Scientist: How does a small protein grip a surface where aromatic and aliphatic side chains lie among many charged ones? The target is an HNH domain-containing protein from a marine sediment metagenome.

Its sequence is: MAVVDVSRAEVWAVKRDKHDKVMSDLIRCRADWKCERCNCEYPPGRRGGLECSHFYGRSKQSTRHYPDNLSSFCTGCHMHLGKVARDKYEMFIRMELGPDRFDALVQRANTVYKITKAEKEERYQHYRAQFKYMERRRKEGAIGWLDFVAWD

The starting minibinder is: SSIEELREGVRLFRELRERFPELYEGEDPDHIIDAYADVIDLVALGMTPEQIQAIAAAASESGSGAAYRRRLRRLRRARARGWLSAEELLRL

Folding the sequences together gives this model.
Amino acid sequence: MAVVDVSRAEVWAVKRDKHDKVMSDLIRCRADWKCERCNCEYPPGRRGGLECSHFYGRSKQSTRHYPDNLSSFCTGCHMHLGKVARDKYEMFIRMELGPDRFDALVQRANTVYKITKAEKEERYQHYRAQFKYMERRRKEGAIGWLDFVAWD
Amino acid sequence: SSIEELREGVRLFRELRERFPELYEGEDPDHIIDAYADVIDLVALGMTPEQIQAIAAAASESGSGAAYRRRLRRLRRARARGWLSAEELLRL
Repeated sequence: MAVVDVSRAEVWAVKRDKHDKVMSDLIRCRADWKCERCNCEYPPGRRGGLECSHFYGRSKQSTRHYPDNLSSFCTGCHMHLGKVARDKYEMFIRMELGPDRFDALVQRANTVYKITKAEKEERYQHYRAQFKYMERRRKEGAIGWLDFVAWD
Repeated sequence: SSIEELREGVRLFRELRERFPELYEGEDPDHIIDAYADVIDLVALGMTPEQIQAIAAAASESGSGAAYRRRLRRLRRARARGWLSAEELLRL
């Protein structure tokens, strides 16, 4: 068998850690548990169907947890944009970020990236706190898009 | 709650952690996360950075991170429910 399964290769390349999980929750909750492309709504939490999509893949550490690299997409939109319509994915991100933030994202993706374990833990705690605050707002009845503060 | 208020809350917490590391050293990460969220909430609910810094300074003198976190949570809950003004909450 000469064909390599792309989804299988992705799984073996980079395992999800606790930081990836909190970013996923935060990004999907930011969008009020909706797909940003098709606007379909999904149950809160890790119930399946709604995914945190990386414009630059998770193996690229400089953008792995960078919020401008991340979007809330349903499985169908994520598969379509990520595998079939990469040019449309780029157009979506360009329109969401505008030229300056998109240029910053590209520049960051090309940066060699290293942080200490202590710095990584501090960033994790920051995003966990952002998510806890956002959950409080949702319990109080907030609907629609909710902003959060990026680490950098 | 505006993005500006969120930014101020985040900036304040980072400053508190730098100025009063003894309140956070050796603590369970979940406790730190709770304090972080509570500080952000208190700023969004109208407490000034000076008021929150005074709480941290007082707790630093006693060396009790647990008492610090308990007071932040109590103040956040009372303020959010509209029971007391920010000034009145500081006197509790």

Colleague: The binder lays its first two helices against a target helix, including Q125 through R137, and a loop bearing D147 through W151. Every structure and binding outcome here is a computational estimate, with no measurement behind it.

Scientist: Take G to P at position 26 of the binder. What happens?

Colleague: This loop glycine has no lasting contact with the target. The mutation is expected to enhance affinity, making this the running best. Proline makes no lasting contact either, so contacts don't explain the gain; it may stiffen the loop.

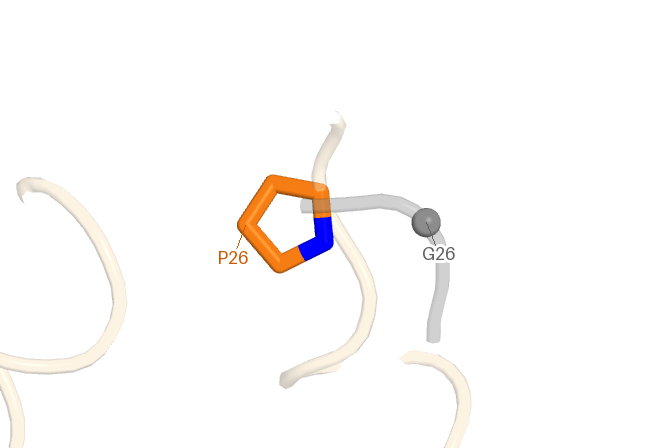
G to P at binder position 26, with the old residue gray and the new orange; target residues, blue in close-ups, are too distant to appear. Throughout, dashed lines are the polar contacts of just the one model drawn; the description keeps to bonds found in a majority of the models.

Scientist: What about S to V at position 1 with Y to S at position 36?

Colleague: S1 hydrogen-bonds to target Y133. Y36, on helix 2, rests against target Q125, H126 and A129 and hydrogen-bonds to H126. The pair is expected to reduce affinity sharply, and no reliable binding pose emerges. Losing the tyrosine ring is a plausible cause, though either mutation could contribute.

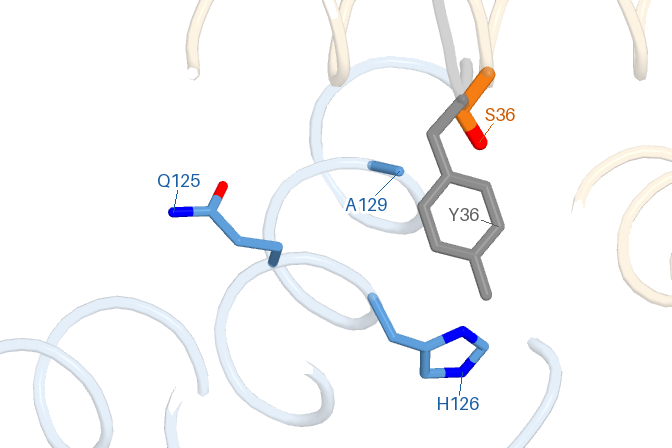
Y to S at binder position 36, with target Q125, H126 and A129.

Scientist: And I to D at position 3?

Colleague: In the running best, this helix 1 isoleucine leans on target F148. A large reduction in affinity is expected. The aspartate sits near target D147, probably trading a hydrophobic contact for repulsion. Binder L6 gains contacts with target F148 and V149, while binder D30 loses its salt bridge to target R128.

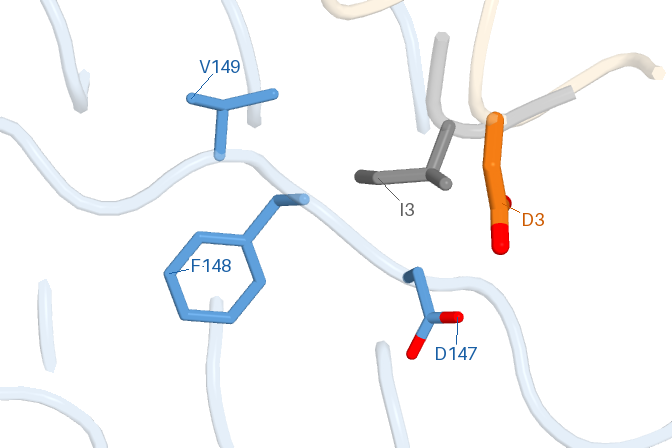
I to D at binder position 3, with target D147, F148 and V149.

Scientist: How about Y to L at position 36 with R to D at position 73?

Colleague: Y36 has its contacts around target H126, while R73, on helix 4, has no steady partner. This mutant is expected to reduce affinity greatly and cannot be placed with confidence. Leucine lacks tyrosine's ring and hydroxyl, which may matter, but the charge reversal could also hurt.

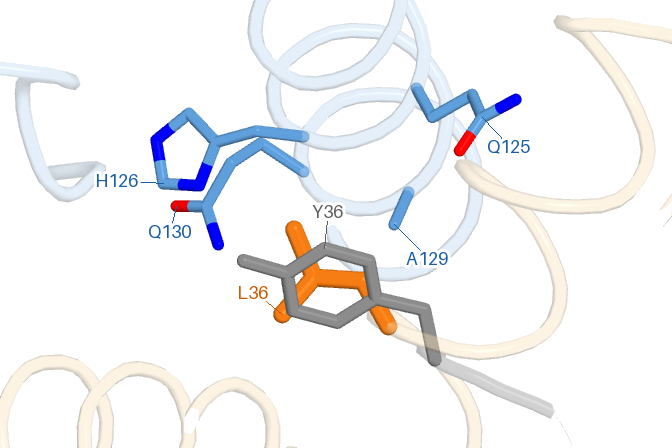
Y to L at binder position 36, overlaid on the earlier pose, with target Q125, H126, A129 and Q130.

Scientist: Suppose we combine L to Y at position 6 and R to M at position 7?

Colleague: From helix 1, L6 touches target Y133 and R7 touches target V149. Expected affinity drops steeply, with no dependable pose. Crowding by the tyrosine or loss of the arginine might be responsible.

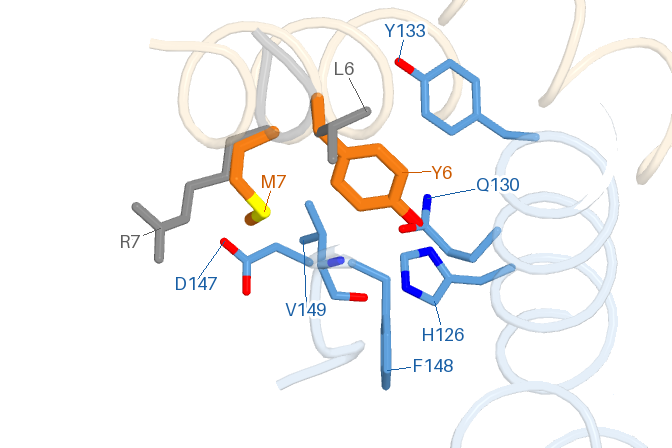
L to Y at binder position 6 and R to M at 7, overlaid on the earlier pose, with target residues including Y133 and V149.

Scientist: What of D to E at position 41 with R to K at position 79?

Colleague: D41, on helix 2, touches target Y133 and forms salt bridges with R136 and R137. R79, on helix 4, has no stable contact. Together the mutations are expected to enhance affinity, and both join the running best. E41 keeps Y133 and R136, loses the R137 bridge and approaches the target's acidic E140; K79 stays unengaged. Binder I3 gains contact with target D147, and binder D30 loses its bridge to R128. Glutamate's longer reach may suit R136, but these mixed changes don't clearly explain the gain.

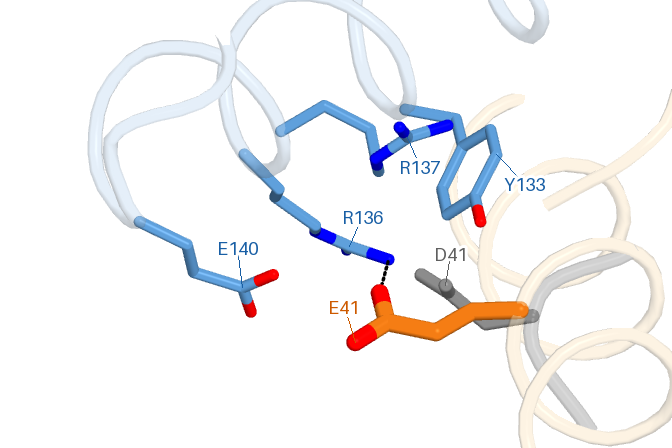
D to E at binder position 41, with target Y133, R136, R137 and E140.

Scientist: And E to Q at position 25 with L to Q at position 92?

Colleague: Both are loop residues without steady target contacts. Enhanced affinity is expected, so both mutations are carried forward. Neither glutamine engages the target, and binder I3 loses its D147 contact, leaving the improvement unexplained by the interface.

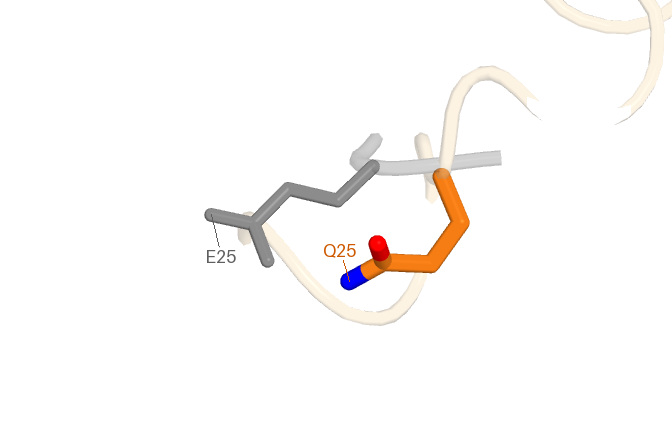
E to Q at binder position 25, with no target residue near enough to draw.

Scientist: What does Y to I at position 36 do?

Colleague: The tyrosine still meets target Q125, H126 and A129. Replacing it is expected to reduce affinity. Isoleucine keeps Q125 and A129 but loses both the packing and the hydrogen bond with H126. That loss seems to outweigh a new salt bridge from binder R17 to target E122 and a contact from binder I32 to Q125.

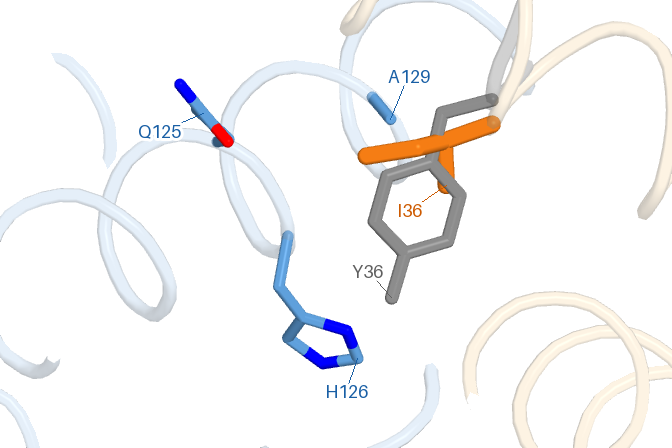
Y to I at binder position 36, with target Q125, H126 and A129.

Scientist: Consider D to Q at position 30 with I to Y at position 40.

Colleague: On helix 2, D30 now only grazes target R128, and I40 sits against target Y133. The mutant is expected to have far lower affinity. Q30 hydrogen-bonds to R128, and Y40 touches target A129 as well as Y133. Although helix 1 gains contacts with the target loop, binder Y36 loses H126 and binder A37 loses A129. The bulky new ring may displace its neighbours, though its effect isn't isolated.

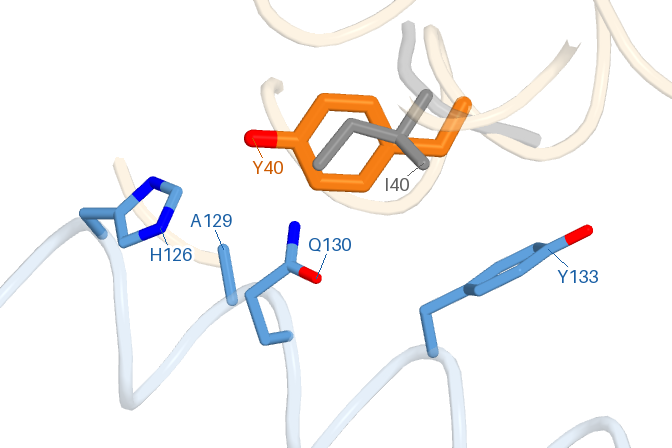
I to Y at binder position 40, with target H126, A129, Q130 and Y133.

Scientist: How does P to E at position 29 fare with A to P at position 86?

Colleague: Neither P29 on helix 2 nor A86 on helix 5 consistently touches the target. Affinity is expected to stay about the same, so the running best stands. E29 meets target Y124 and Q125 and hydrogen-bonds to Q125, while P86 has no partner. The added contacts bring no evident net benefit.

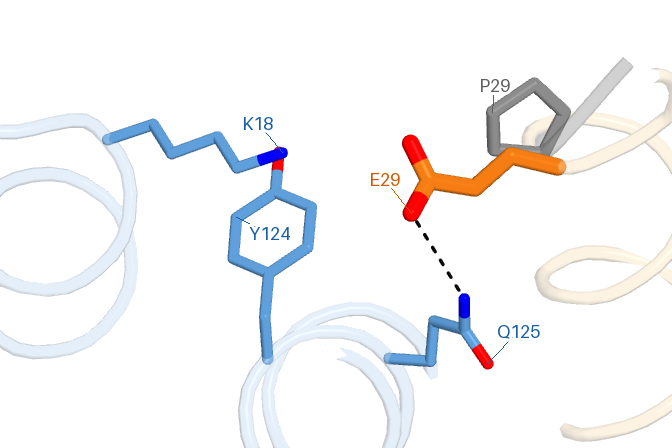
P to E at binder position 29, with target K18, Y124 and Q125.

Scientist: What about R to T at position 17 with E to F at position 41?

Colleague: R17, on helix 1, hydrogen-bonds to target Q125; E41 touches target Y133 and pairs with R136. These mutations are expected to reduce affinity severely. T17 loses Q125, and F41 lies against Y133 and R136 without a salt bridge. New packing elsewhere, from binder I3 and I33, apparently cannot replace the polar interactions.

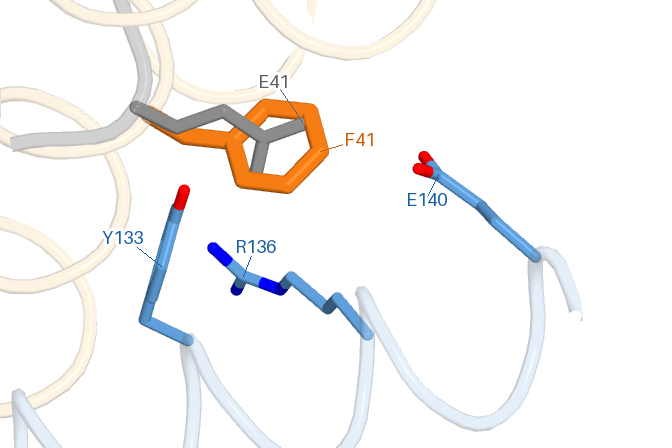
E to F at binder position 41, with target Y133, R136 and E140.

Scientist: And S to H at position 1 with R to M at position 76?

Colleague: S1 now hydrogen-bonds to target Y133 and R137. R76, on helix 4, rests against target R136 despite their like charges. Much weaker affinity is expected. H1 touches R137 but makes neither hydrogen bond, M76 only brushes R136, and binder I33 loses target A129. Those losses probably exceed any relief from repulsion.

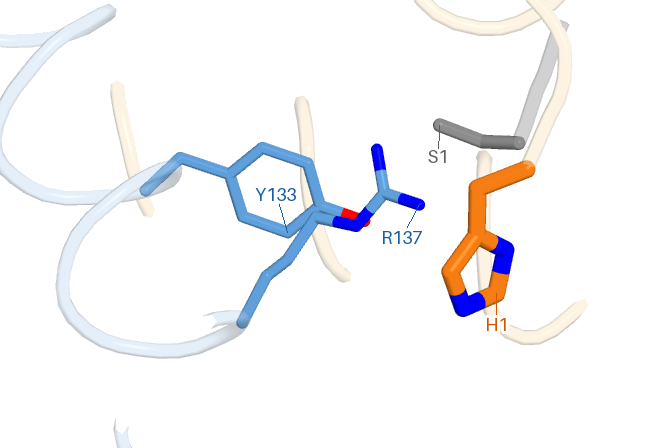
S to H at binder position 1, with target Y133 and R137.

Scientist: What follows from D to A at position 38?

Colleague: D38, on helix 2, forms a salt bridge with target R136. This single mutation is expected to reduce affinity greatly. Alanine makes no steady contact and the other contacts hold, which suggests that the bridge itself matters.

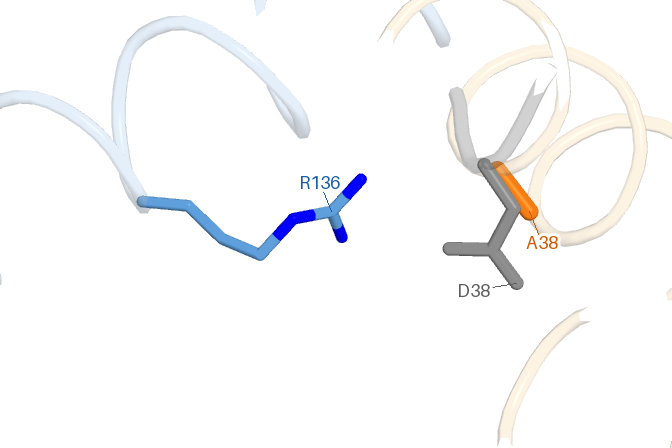
D to A at binder position 38, with target R136.

Scientist: How about L to W at position 6 with A to G at position 44?

Colleague: L6 lies against target Y133, which A44 on helix 2 just skims. A reduction in affinity is expected. The binder adopts a different pose, with W6 against target M95, G98 and P99 and hydrogen-bonded to the M95 backbone; G44 has no steady contact. Tryptophan may not fit the original site, and glycine may loosen the helix.

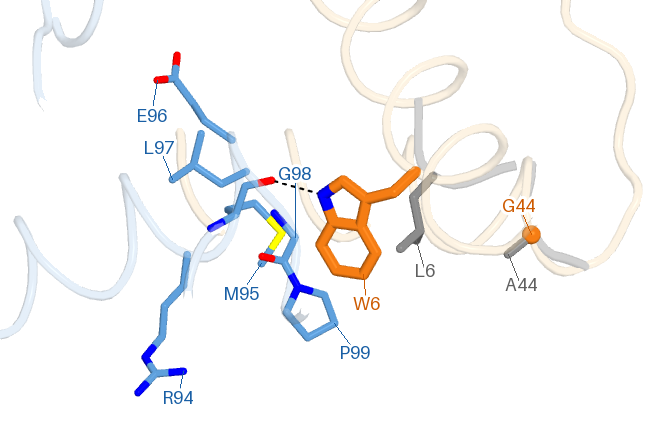
L to W at binder position 6 and A to G at 44, with the old binder overlaid on the new pose beside target R94 through P99.

Scientist: And P to E at position 29 by itself?

Colleague: The proline has no regular target partner. Expected affinity is essentially unchanged, and the mutation isn't kept. Glutamate again touches target Y124 and hydrogen-bonds to Q125, but also lies near target E121. Repulsion or the cost of shedding water may cancel the benefit.

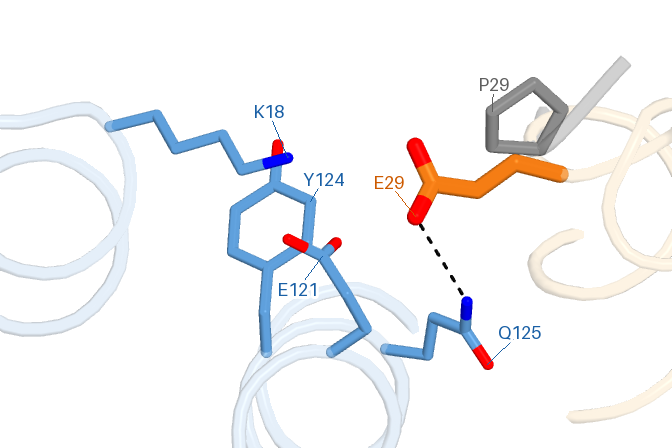
P to E at binder position 29, with target K18, E121, Y124 and Q125.

Scientist: What of R to I at position 7 with E to R at position 41?

Colleague: R7 contacts target V149, while E41 touches target Y133 and bridges to R136. The combination is expected to reduce affinity sharply, and no trustworthy pose results. An arginine facing target R136 and R137 would probably be repelled, although position 7 may share the blame.

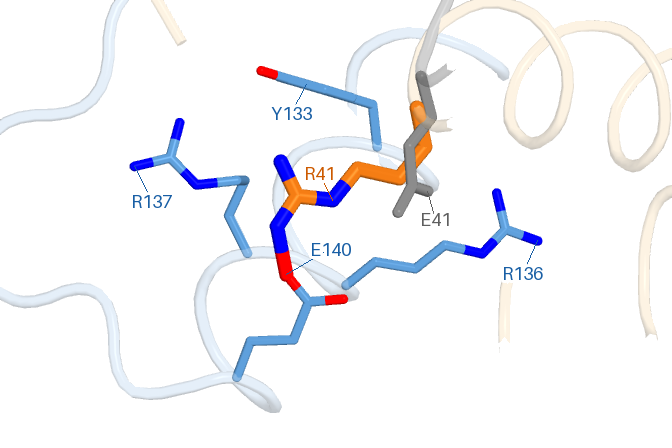
E to R at binder position 41, with target Y133, R136, R137 and E140.

Scientist: Which design comes out best overall?

Colleague: The one carrying E to Q at position 25, G to P at 26, D to E at 41, R to K at 79 and L to Q at 92. Together these are expected to enhance affinity greatly over the start, and the interface is confidently predicted.

Its sequence is: SSIEELREGVRLFRELRERFPELYQPEDPDHIIDAYADVIELVALGMTPEQIQAIAAAASESGSGAAYRRRLRRLRRAKARGWLSAEELLRQ

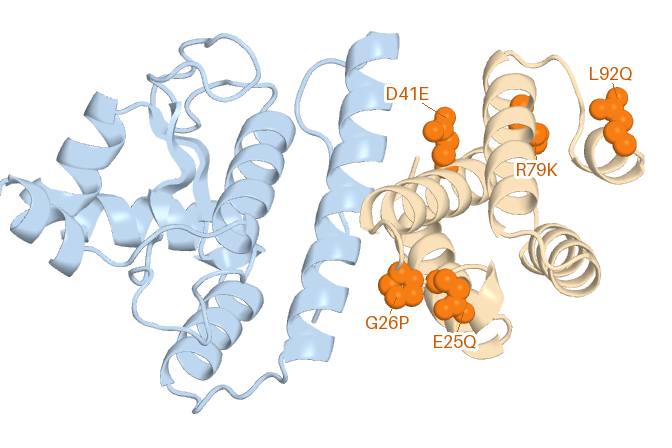
The final complex, with the target pale blue, the binder pale orange and the mutated side chains as orange spheres.

Scientist: So what does this target want from a binder?

Colleague: The predictions favor acidic side chains on helix 2 facing the target's basic ones: binder D38 and E41 at R136, and binder D34 at K132. They also favor tyrosine at binder position 36, able to pack against and hydrogen-bond to target H126, and a hydrophobic residue at position 3 beside the target loop. Single mutations support D38, Y36 and I3 most directly.

Paired mutations suggest, less firmly, keeping a small hydrogen-bonding residue at binder position 1, medium aliphatic ones at 6 and 40 against target Y133, and arginines at 7, 17 and 76. Binder V10, R14, I33 and A37 add packing but, like D34, are never varied.

The predictions disfavor an acid near target D147 and, more tentatively, large rings at binder positions 6 and 40 or loss of the acid at 41. Extra contacts alone need not help, whereas binder loops outside the interface can be rewarding places to seek higher predicted affinity.